The binder covered a mostly helical surface of the PTS system N,N'-diacetylchitobiose-specific EIIA component, where a hydrophobic patch lay between an acidic N-terminal stretch and a mix of charged, polar and aromatic side chains. All structures were computed, and the effect of each sequence change was inferred from those predictions rather than measured.

Target sequence: MDLEEQVMGIIINAGQSRSLCYEALRSAKAGDFSEADAKMHEAQHYAREAHLVQTQLIEADEGEGKTKMTLIMVHAQDHLMTSILAKELVTELIDLYRRH

Starting antibody Fv: VH: EVQLQQPGPVLVKPGPSVKISCKASGFSLINGVLHWVKQSHGKSLEWIGLVYPSERLAYYNQQFKGKATLTVDTSSSTAYMDLNSLTSEDSAVYYCTRPDLLTYILDVWGTGTTVTVSS VL: QIVLTQSPALMAASPGEKVTITCSVSSSDIRAYYHWYQQKSETSPKPWIYGTSNLVSGVPVRFSGSGSGTSYSLTISSMEAEDAATYYCQQTTVVRPTFGGGTKLEIK

Folding the sequences together gives this model.
Amino acid sequence: MDLEEQVMGIIINAGQSRSLCYEALRSAKAGDFSEADAKMHEAQHYAREAHLVQTQLIEADEGEGKTKMTLIMVHAQDHLMTSILAKELVTELIDLYRRH
Amino acid sequence: EVQLQQPGPVLVKPGPSVKISCKASGFSLINGVLHWVKQSHGKSLEWIGLVYPSERLAYYNQQFKGKATLTVDTSSSTAYMDLNSLTSEDSAVYYCTRPDLLTYILDVWGTGTTVTVSS
Amino acid sequence: QIVLTQSPALMAASPGEKVTITCSVSSSDIRAYYHWYQQKSETSPKPWIYGTSNLVSGVPVRFSGSGSGTSYSLTISSMEAEDAATYYCQQTTVVRPTFGGGTKLEIK
């Protein structure tokens, strides 16, 4: 698999997860928790897909530095990490709106 | 009511470039991926590349690097493909198309633009 | 480079006949989905079967899809004249859709 394509997969999957988290939060703010839960379920799909591609990159590196580190790879890791944080924070925010 | 509108057929000479528009209505281009696909006369569909406007990214099939340039104007909700250095091999129908969020099936197709490059 | 090989490239079937179109994929991908499109002349391809076996809304129940790994098929249980078209299989991830060469199905 082309390294550049794997990195694009991480960026797109992480970006889509984050976008869906924001849409879920908007639904929760409007009181539509069924839609919020559906959007968070979709976001989880993208987050899992981004993690799988990252796992493939780690396995291909074999802990030996076989994978060349580039700025786009660092950018992809930033997207993955911010998407994870967004999902965690939005989950808590939805719970807060649900209790009210 | 979700649509991708492309221009009708174009006839061009070899050498110059052509720019094909893809106007989205009923949805926002910034929120997802948009693909471009080439279909040569009676042949299989070839993926040209994608744009992901929220990250200002374009990614190309190796065969089309240097041939195609993909851009988006989010304010007008319009994507563009620029084909340069036209030859008869560029004669084809070109589609923009949007994938479904979960399965990535290409569920919305542009109306298609037939490009004919004649000598 | 993933290659999808459809077989046959061209076939004809009489009304009522069972039709099977196959798609061989050079390499499977656990993250990929497999879809089918129907295309009639001078129109864009239409989504037909998604996720290997699920019919798109409006697709007649005489169609079915199956497969796993590197081998996929589209089946028409009883051919009708309106089913004459070209069918494309696709493997896709979030980044790259890859299409088969197509199977042109004609009515006898």
């Amino acid at each position: 698999m082309d390294l550049e394509e794997q990195v694009m997969g991480i960026i797109i999957n992480a970006g889509q997860s984050r976008s869906l988290c924001y849409e879920a939060l908007r639904s929760a703010k409007a009181g539509d928790f069924s839609e919020a839960d559906a959007k968070m379920h979709e976001a989880q799909h993208y987050a899992r897909e981004a993690h799988l591609v990252q796992t493939q990159l780690i396995e291909a590196d074999e802990g030996e530095g076989k994978t060349k580190m580039t700025l786009i790879m660092v950018h992809a890791q930033d997207h993955l990490m911010t998407s994870i944080l967004a999902k965690e924070l939005v989950t808590e925010l939805i719970d807060l709106y649900r209790r009210h | 009511e979700v649509q991708l509108q492309q221009p009708g057929p174009v006839l061009v000479k070899p050498g110059p470039s052509v720019k094909i528009s893809c106007k989205a209505s009923g949805f926002s281009l910034i929120n997802g991926v948009l693909h471009w696909v080439k279909q040569s006369h009676g042949k299989s569909l070839e993926w040209i590349g994608l744009v992901y406007p929220s990250e200002r990214l374009a990614y190309y099939n190796q065969q089309f690097k240097g041939k195609a340039t993909l851009t988006v104007d989010t304010s007008s909700s319009t994507a563009y493909m620029d084909l340069n250095s036209l030859t008869s091999e560029d004669s084809a129908v070109y589609y923009c198309t949007r994938p479904d969020l979960l399965t990535y099936i290409l569920d919305v197709w542009g109306t298609g633009t037939t490009v004919t490059v004649s000598s | 480079q993933i290659v999808l090989t459809q077989s046959p490239a061209l076939m004809a079937a009489s009304p009522g006949e069972k039709v099977t179109i196959t798609c061989s994929v050079s390499s499977s991908d656990i993250r990929a989905y497999y879809h089918w499109y129907q295309q009639k002349s001078e129109t864009s391809p239409k989504p037909w079967i998604y996720g290997t076996s699920n019919l798109v809304s409006g697709v007649p129940v005489r169609f079915s899809g199956s497969g796993s790994g590197t081998s996929y098929s589209l089946t028409i249980s009883s051919m009708e004249a309106e089913d004459a078209a070209t069918y494309y299989c696709q493997q896709t991830t979030v980044v790259r859709p890859t299409f088969g060469g197509g199977t042109k199905l004609e009515i006898k």

Numbering ran sequentially along each chain, and binder residues are marked VH or VL. In the starting model, VH Val33, Leu50, Tyr52 and Leu57 joined VL Val94 and Val95 around the patch of target Met8, Ile11 and Ile12. Salt bridges linked VH Glu55, VH Lys65 and VL Arg96 to target Arg18, Glu4 and Glu5, respectively. Each candidate was built from the incumbent, the best design up to that point.

## Candidate 1

Relative to the starting design, VH Tyr59Arg with VL Val94His was predicted to strongly disfavor complex formation. VH Tyr59 had rested against target Glu4, Glu5 and Met8, and VL Val94 against target Ile12 and Asn13. The variant could not be placed reliably, so disrupted packing was only a possible explanation.

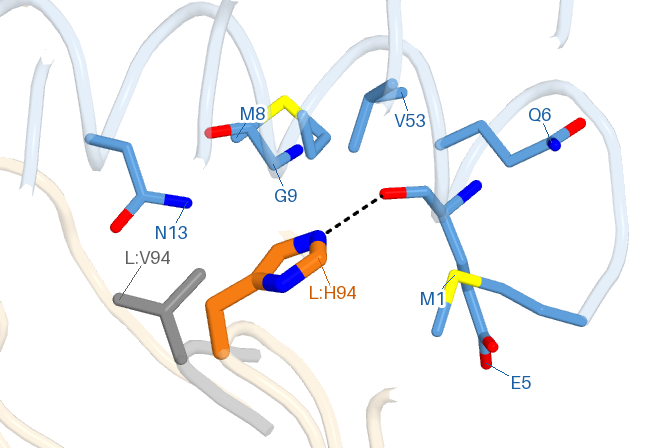
VL Val94His near target Met8, Gly9 and Asn13, with the old side chain gray, the new one orange and target residues blue. Here and below, any dashes link polar atoms that lie close in one sampled model; the text follows the consensus of the predictions, so the two can differ.

## Candidate 2

For VH Leu101Met with VH Leu102Arg, the predicted binding call was an improvement on the incumbent. VH Met101 kept the backbone hydrogen bond to target Tyr46 and added packing against target Gln16 and Tyr46, perhaps through its longer, flexible side chain. VH Arg102 lay against target His45 but gave up leucine's contact with target Glu42. Some contacts elsewhere lapsed, including the hydrogen bond from VH Tyr104 to target His45. Both substitutions were carried forward.

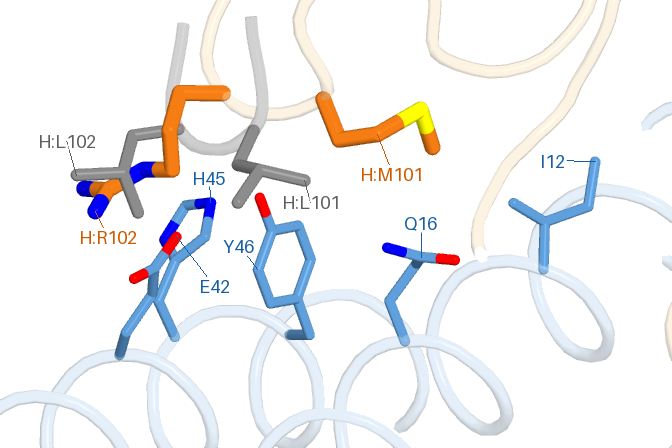
VH Leu101Met and Leu102Arg with target Gln16, Glu42, His45 and Tyr46.

## Candidate 3

The variant with VH Tyr52Glu and VL Arg96Asn was modelled as a weaker binder than the incumbent. VH Glu52 still touched target Ile11 but no longer Ile12, and neutral VL Asn96 could not keep the salt bridge to target Glu5. VH Arg102 gained a salt bridge to target Glu42, while VH Glu55 lost its own to target Arg18. A carboxylate probably suited the hydrophobic patch less than a ring did.

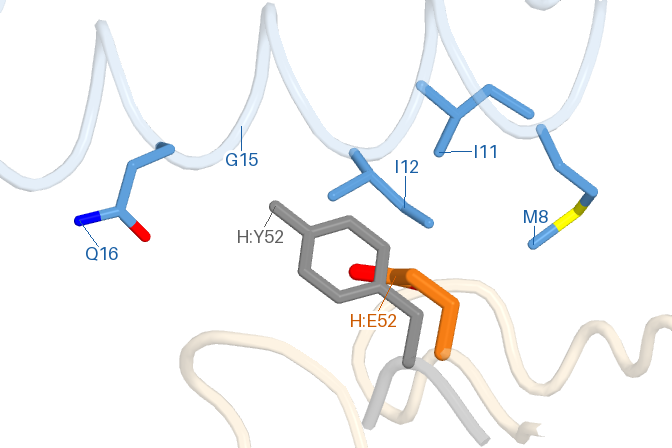
VH Tyr52Glu with target Ile11, Ile12 and Gln16.

## Candidate 4

Relative to the incumbent, VH Thr103Ser, VH Ile105Ala and VL Tyr33Glu were together predicted to favor complex formation. None of these positions touched the target consistently, before or after. However, VH Arg102 gained a salt bridge to target Glu42 and a hydrogen bond to target His45. Smaller neighbors in CDR-H3 may have let the arginine settle, although the VL change could also have contributed. All three were carried forward.

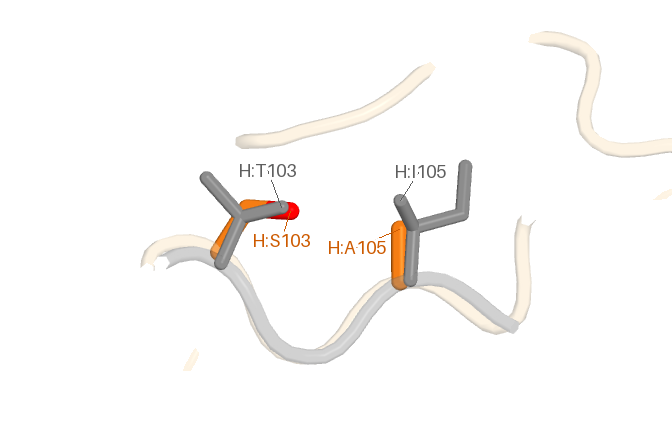
VH Thr103Ser and Ile105Ala, with no target residue close enough to draw.

## Candidate 5

For VH Tyr104Leu, VL Ile30Pro and VL Thr92Ser, the predicted binding call was essentially unchanged. VH Tyr104 and VL Ile30 had only grazed target Glu49 and Gln56, respectively, and none of the new residues made a lasting contact. These peripheral side chains apparently contributed little. The incumbent was retained.

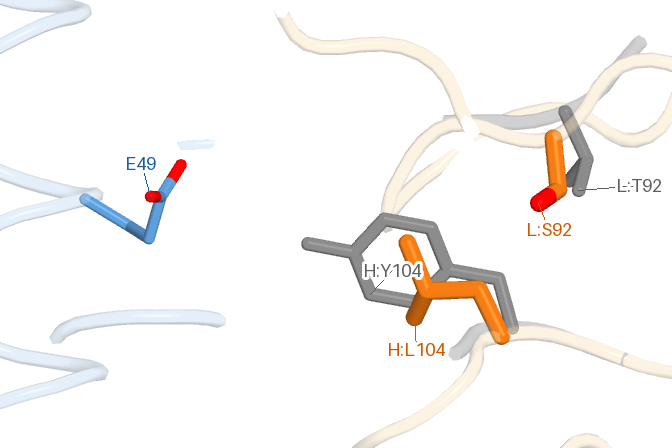
VH Tyr104Leu and VL Thr92Ser with target Glu49.

## Candidate 6

Built with VH Gly32Leu and VL Pro97Ser, this variant was computed to be much the weaker binder. VH Gly32 had brushed target Gln16, whereas neither new residue engaged the target. Despite gains elsewhere, VH Tyr52 lost hydrogen bonds to target Gln16 and the Ile12 backbone. Glycine and proline both shape loops, so altered loop geometry was a plausible cause.

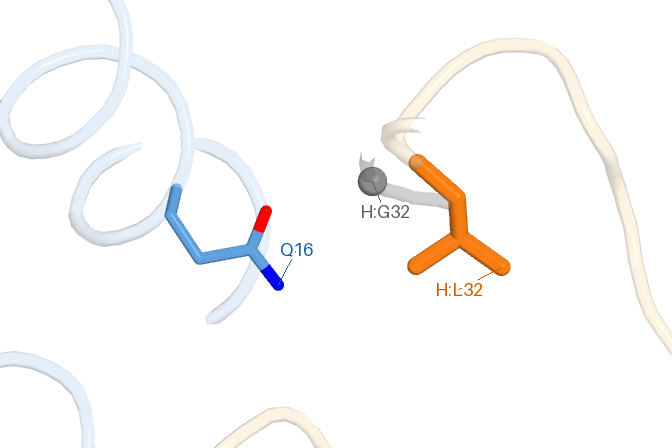
VH Gly32Leu with target Gln16.

## Candidate 7

Against the incumbent, VH Gly32Asn, VH Tyr59Val and VL Arg96Tyr were predicted to disfavor complex formation. VH Val59 still met target Met8 but lacked tyrosine's hydrogen bond to target Asp2 and its packing against Glu4 and Glu5. VL Tyr96 hydrogen-bonded to target Glu4 but forfeited the Glu5 salt bridge, and VH Asn32 made no stable contact. The hold on the acidic stretch appeared to have loosened.

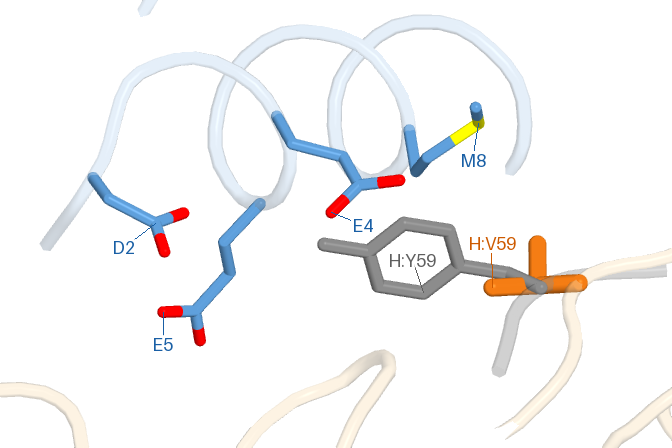
VH Tyr59Val with target Asp2, Glu4, Glu5 and Met8.

## Candidate 8

For VH Gly32Leu with VH Leu34Met, predicted binding was weakened relative to the incumbent. Neither new side chain held a target contact. VH Asn31 picked up target Ser19, but VH Tyr52 lost its hydrogen bonds to target Ile12 and Gln16. The resemblance to candidate 6 suggested that leucine at VH 32 disturbed this region, though it was never tested alone.

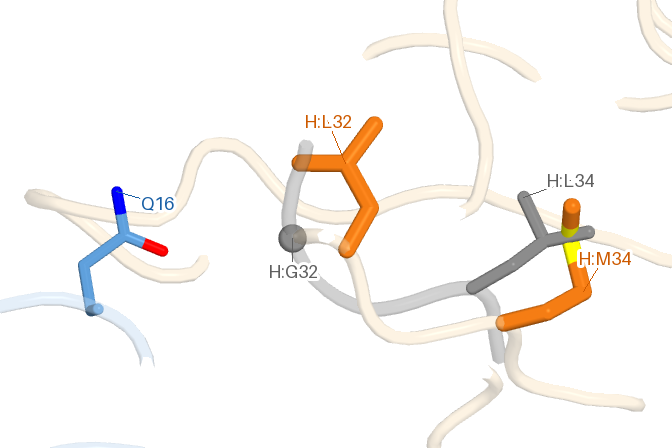
VH Gly32Leu and Leu34Met with target Gln16.

## Candidate 9

The variant carrying VH Leu29Ile and VL Pro97Ser was expected to bind far more weakly than the incumbent. Neither original residue had a regular target contact, and no dependable complex emerged, so contacts did not explain the result. VL Pro97Ser had also featured in candidate 6, hinting that the proline supported CDR-L3.

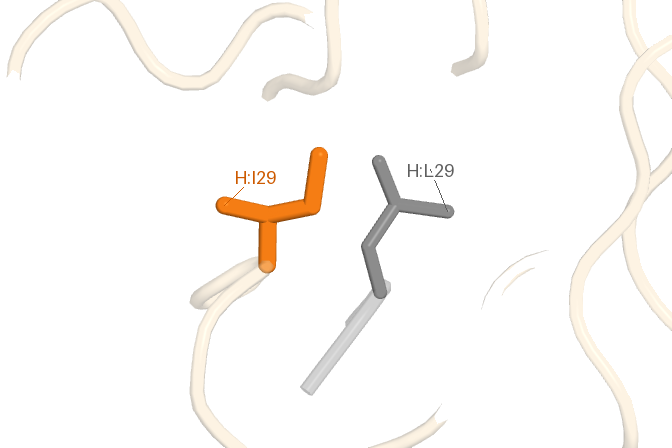
VH Leu29Ile, with no target residue within drawing range.

## Candidate 10

Relative to the incumbent, VH Glu55Tyr, VH Tyr104Asn and VL Arg31Trp were predicted to sharply disfavor complex formation. VH Glu55 had paired with target Arg18 and hydrogen-bonded to His79. VL Arg31 had formed a salt bridge with target Glu49, which VH Tyr104 only skimmed. The new binding geometry was uncertain, but neutral aromatic residues could not have reproduced those charge pairs.

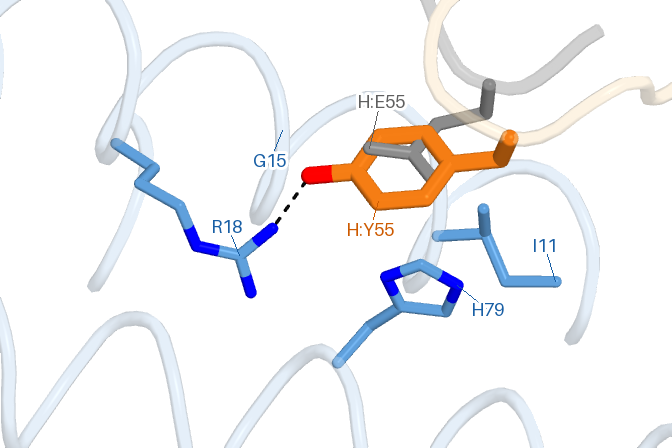
VH Glu55Tyr with target Arg18 and His79.

## Candidate 11

For VH Leu34Met with VH Pro99Leu, the predicted binding call was much weaker. Both positions lacked steady target contacts throughout. CDR-H3 contacts nevertheless shifted: VH Met101 reached target Ile12, VH Tyr104 reached target Asn13 and Tyr46, and VH Arg102 lost its hydrogen bond to target His45. VH Tyr52 also lost hydrogen bonds. Removing the proline may have reshaped the loop.

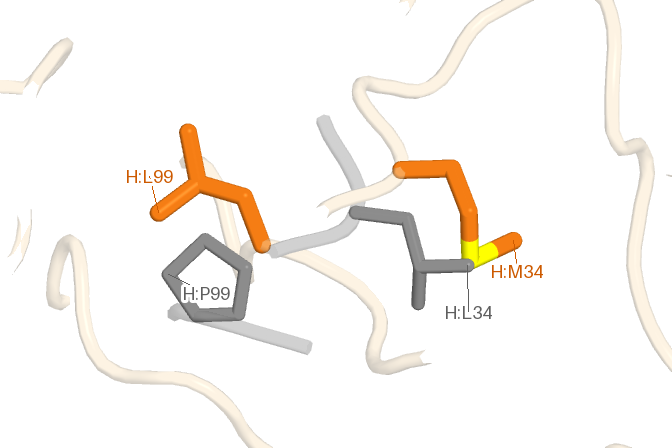
VH Leu34Met and Pro99Leu, with no target residue near enough to show.

## Candidate 12

With VH Tyr104Leu and VL Val95Pro, the variant was modelled as the weaker binder. VL Pro95 touched target Glu5 and Met8 as valine had, but VH Tyr52 lost its hydrogen bonds to target Ile12 and Gln16. Because VH Tyr104Leu had been tolerated in candidate 5, the backbone constraint of proline was the likelier cause.

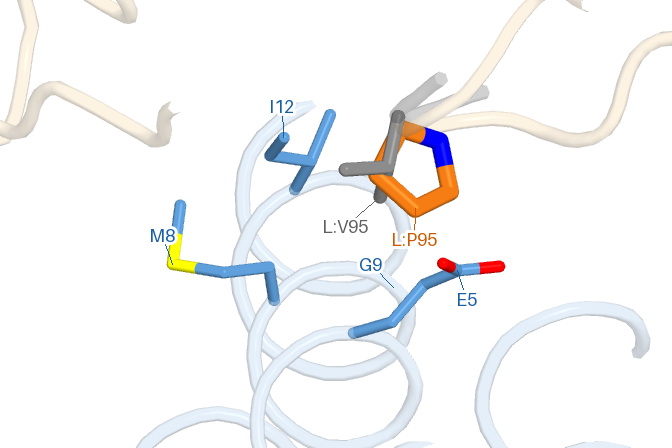
VL Val95Pro with target Glu5, Met8, Gly9 and Ile12.

## Candidate 13

Compared with the incumbent, VH Tyr59Arg, VH Arg102Tyr and VL Arg96Lys were predicted to strongly disfavor complex formation. VH Tyr59 and VL Arg96 had held the acidic stretch, while VH Arg102 had held target Glu42 and His45. No trustworthy arrangement was obtained. Offering positive charge to the acidic stretch was apparently insufficient.

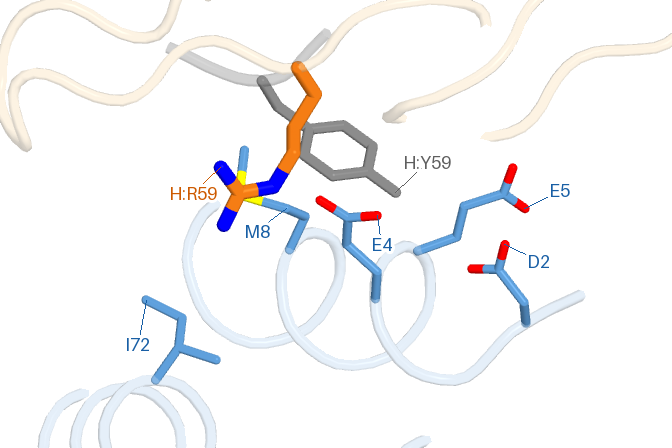
VH Tyr59Arg with target Asp2, Glu4, Glu5 and Met8.

## Candidate 14

For VH Leu50Val with VH Arg102Asn, computed binding was greatly weakened. The shorter VH Val50 left target Ile12 and scarcely reached Met8. VH Asn102 hydrogen-bonded to target Tyr46 in place of arginine's interactions with target Glu42 and His45, and the VH Tyr52 hydrogen bonds disappeared. Lost reach and lost charge could both have mattered.

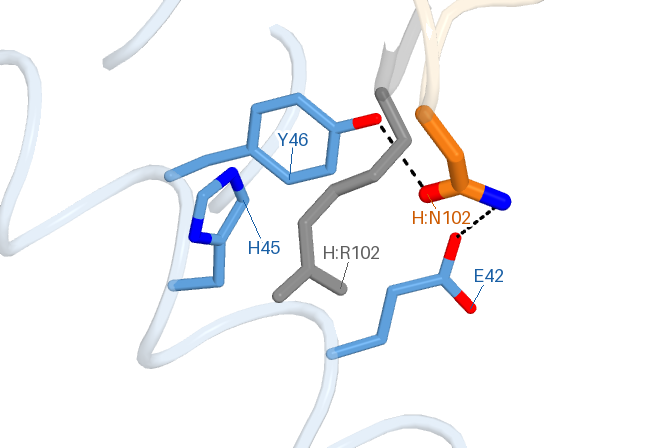
VH Arg102Asn with target Glu42, His45 and Tyr46.

## Candidate 15

The VH Val33Ala and VL Arg31Lys variant was predicted to be weaker than the incumbent. VH Ala33 fell short of target Ile12. VL Lys31 hydrogen-bonded to target Gln56 instead of pairing with Glu49, and VH Arg102 lost its salt bridge to target Glu42. Conserving the charge had not conserved the partner, and thinner hydrophobic packing may have added to the cost.

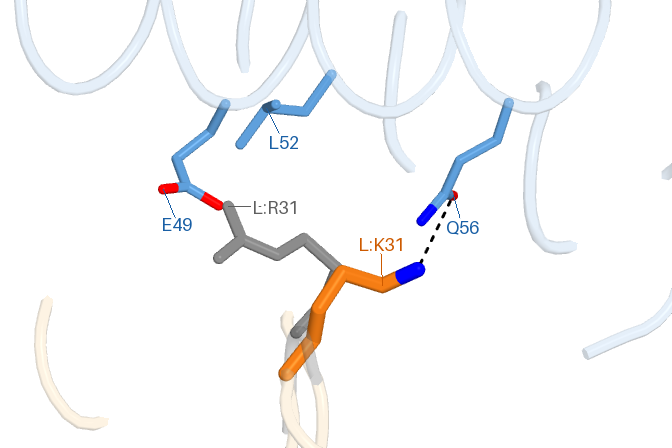
VL Arg31Lys with target Glu49, Leu52 and Gln56.

## Candidate 16

Relative to the incumbent, VH Arg102Tyr with VL Arg96Asn was expected to heavily disfavor complex formation. VH Tyr102 still touched target Glu42, and VL Asn96 target Glu5, but the salt bridges were gone, as were the contacts from VH 102 to target His45. Neutral packing seemed a poor replacement for charge pairing at these glutamates.

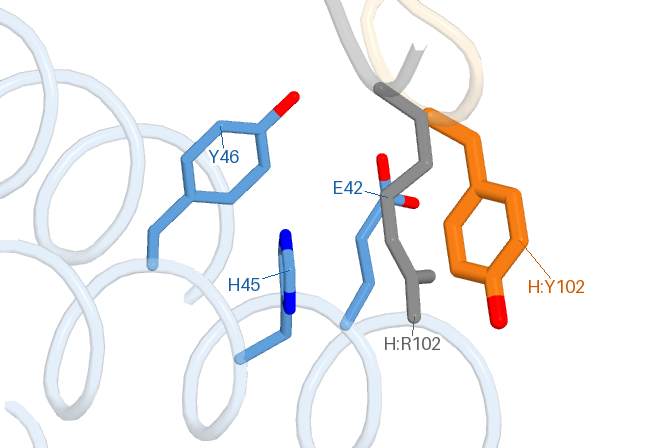
VH Arg102Tyr with target Glu42, His45 and Tyr46.

## Candidate 17

For VH Tyr59His, VH Met101Val and VL Asp29Ile, the predicted binding call was far weaker. VH His59 kept target Glu4 and Met8 but lost Asp2 and Glu5. VH Val101 exchanged packing against target Gln16 for a backbone hydrogen bond to target Tyr46, while VL 29 stayed at the fringe of target Met1. VH Tyr52 again lost hydrogen bonds. The shorter VH side chains probably filled their sites less well.

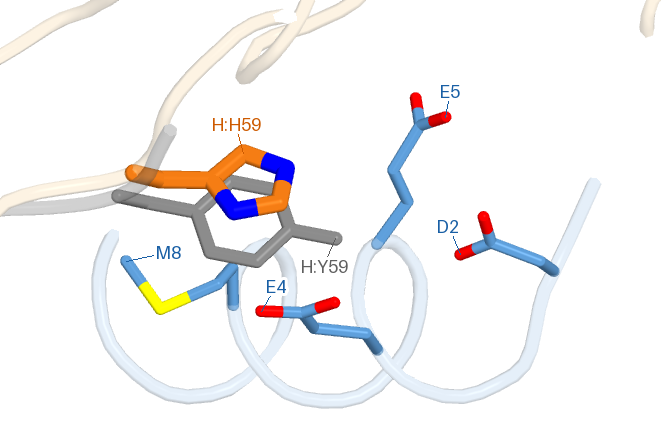
VH Tyr59His with target Asp2, Glu4, Glu5 and Met8.

## Candidate 18

Built with VH Tyr52Lys, VL Ile30Pro and VL Arg96Lys, the variant was modelled as the weaker binder. VH Lys52 lay against target Ile12 without tyrosine's hydrogen bonds, and VL Lys96 met target Glu5 without a salt bridge, although VL Thr93 gained a hydrogen bond there. VL Ile30Pro had been tolerated in candidate 5, which pointed toward the lysines.

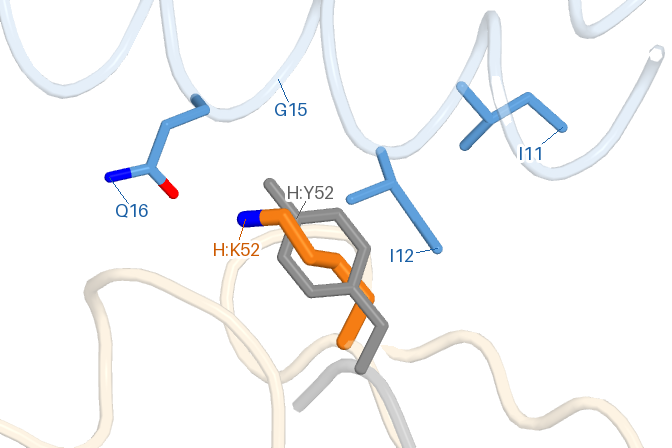
VH Tyr52Lys with target Ile11, Ile12, Gly15 and Gln16.

## Final design and target preferences

Candidate 4 was the best design overall, carrying VH Leu101Met, Leu102Arg, Thr103Ser and Ile105Ala with VL Tyr33Glu. Its predicted binding was far better than that of the starting design, and its interface was modelled with moderate confidence.

Final sequence: VH: EVQLQQPGPVLVKPGPSVKISCKASGFSLINGVLHWVKQSHGKSLEWIGLVYPSERLAYYNQQFKGKATLTVDTSSSTAYMDLNSLTSEDSAVYYCTRPDMRSYALDVWGTGTTVTVSS VL: QIVLTQSPALMAASPGEKVTITCSVSSSDIRAEYHWYQQKSETSPKPWIYGTSNLVSGVPVRFSGSGSGTSYSLTISSMEAEDAATYYCQQTTVVRPTFGGGTKLEIK

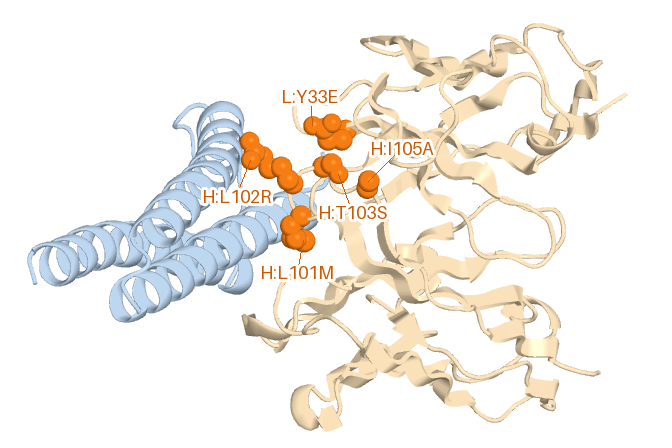
The whole final complex, with the target pale blue, the binder pale orange and side chains that differ from the start as orange spheres.

Because substitutions were always made in groups, preferences at single positions remained inferences. The predictions favored hydrophobic cover over target Met8, Ile11 and Ile12, supplied by VH Val33, Leu50 and Leu57 and by VL Val94 and Val95. They also favored tyrosines able both to pack and to hydrogen-bond: VH Tyr52 at target Ile12 and Gln16, and VH Tyr59 along the acidic stretch. A long, flexible VH Met101 added packing against target Gln16.

Around that center, the predictions favored complementary charges: VH Glu55 for target Arg18, VH Lys65 for target Glu4, and arginines at VH 102, VL 31 and VL 96 for target Glu42, Glu49 and Glu5, respectively. Small residues at VH 103 and 105 accompanied better engagement of VH Arg102.

They disfavored combinations that shortened the hydrophobic side chains, replaced either central tyrosine, or exchanged those arginines for neutral residues or, at the VL sites, even lysine. Changes to VH Gly32, VH Pro99 and VL Pro97 also looked best avoided, since these residues made little or no target contact yet may have held the binding loops in shape.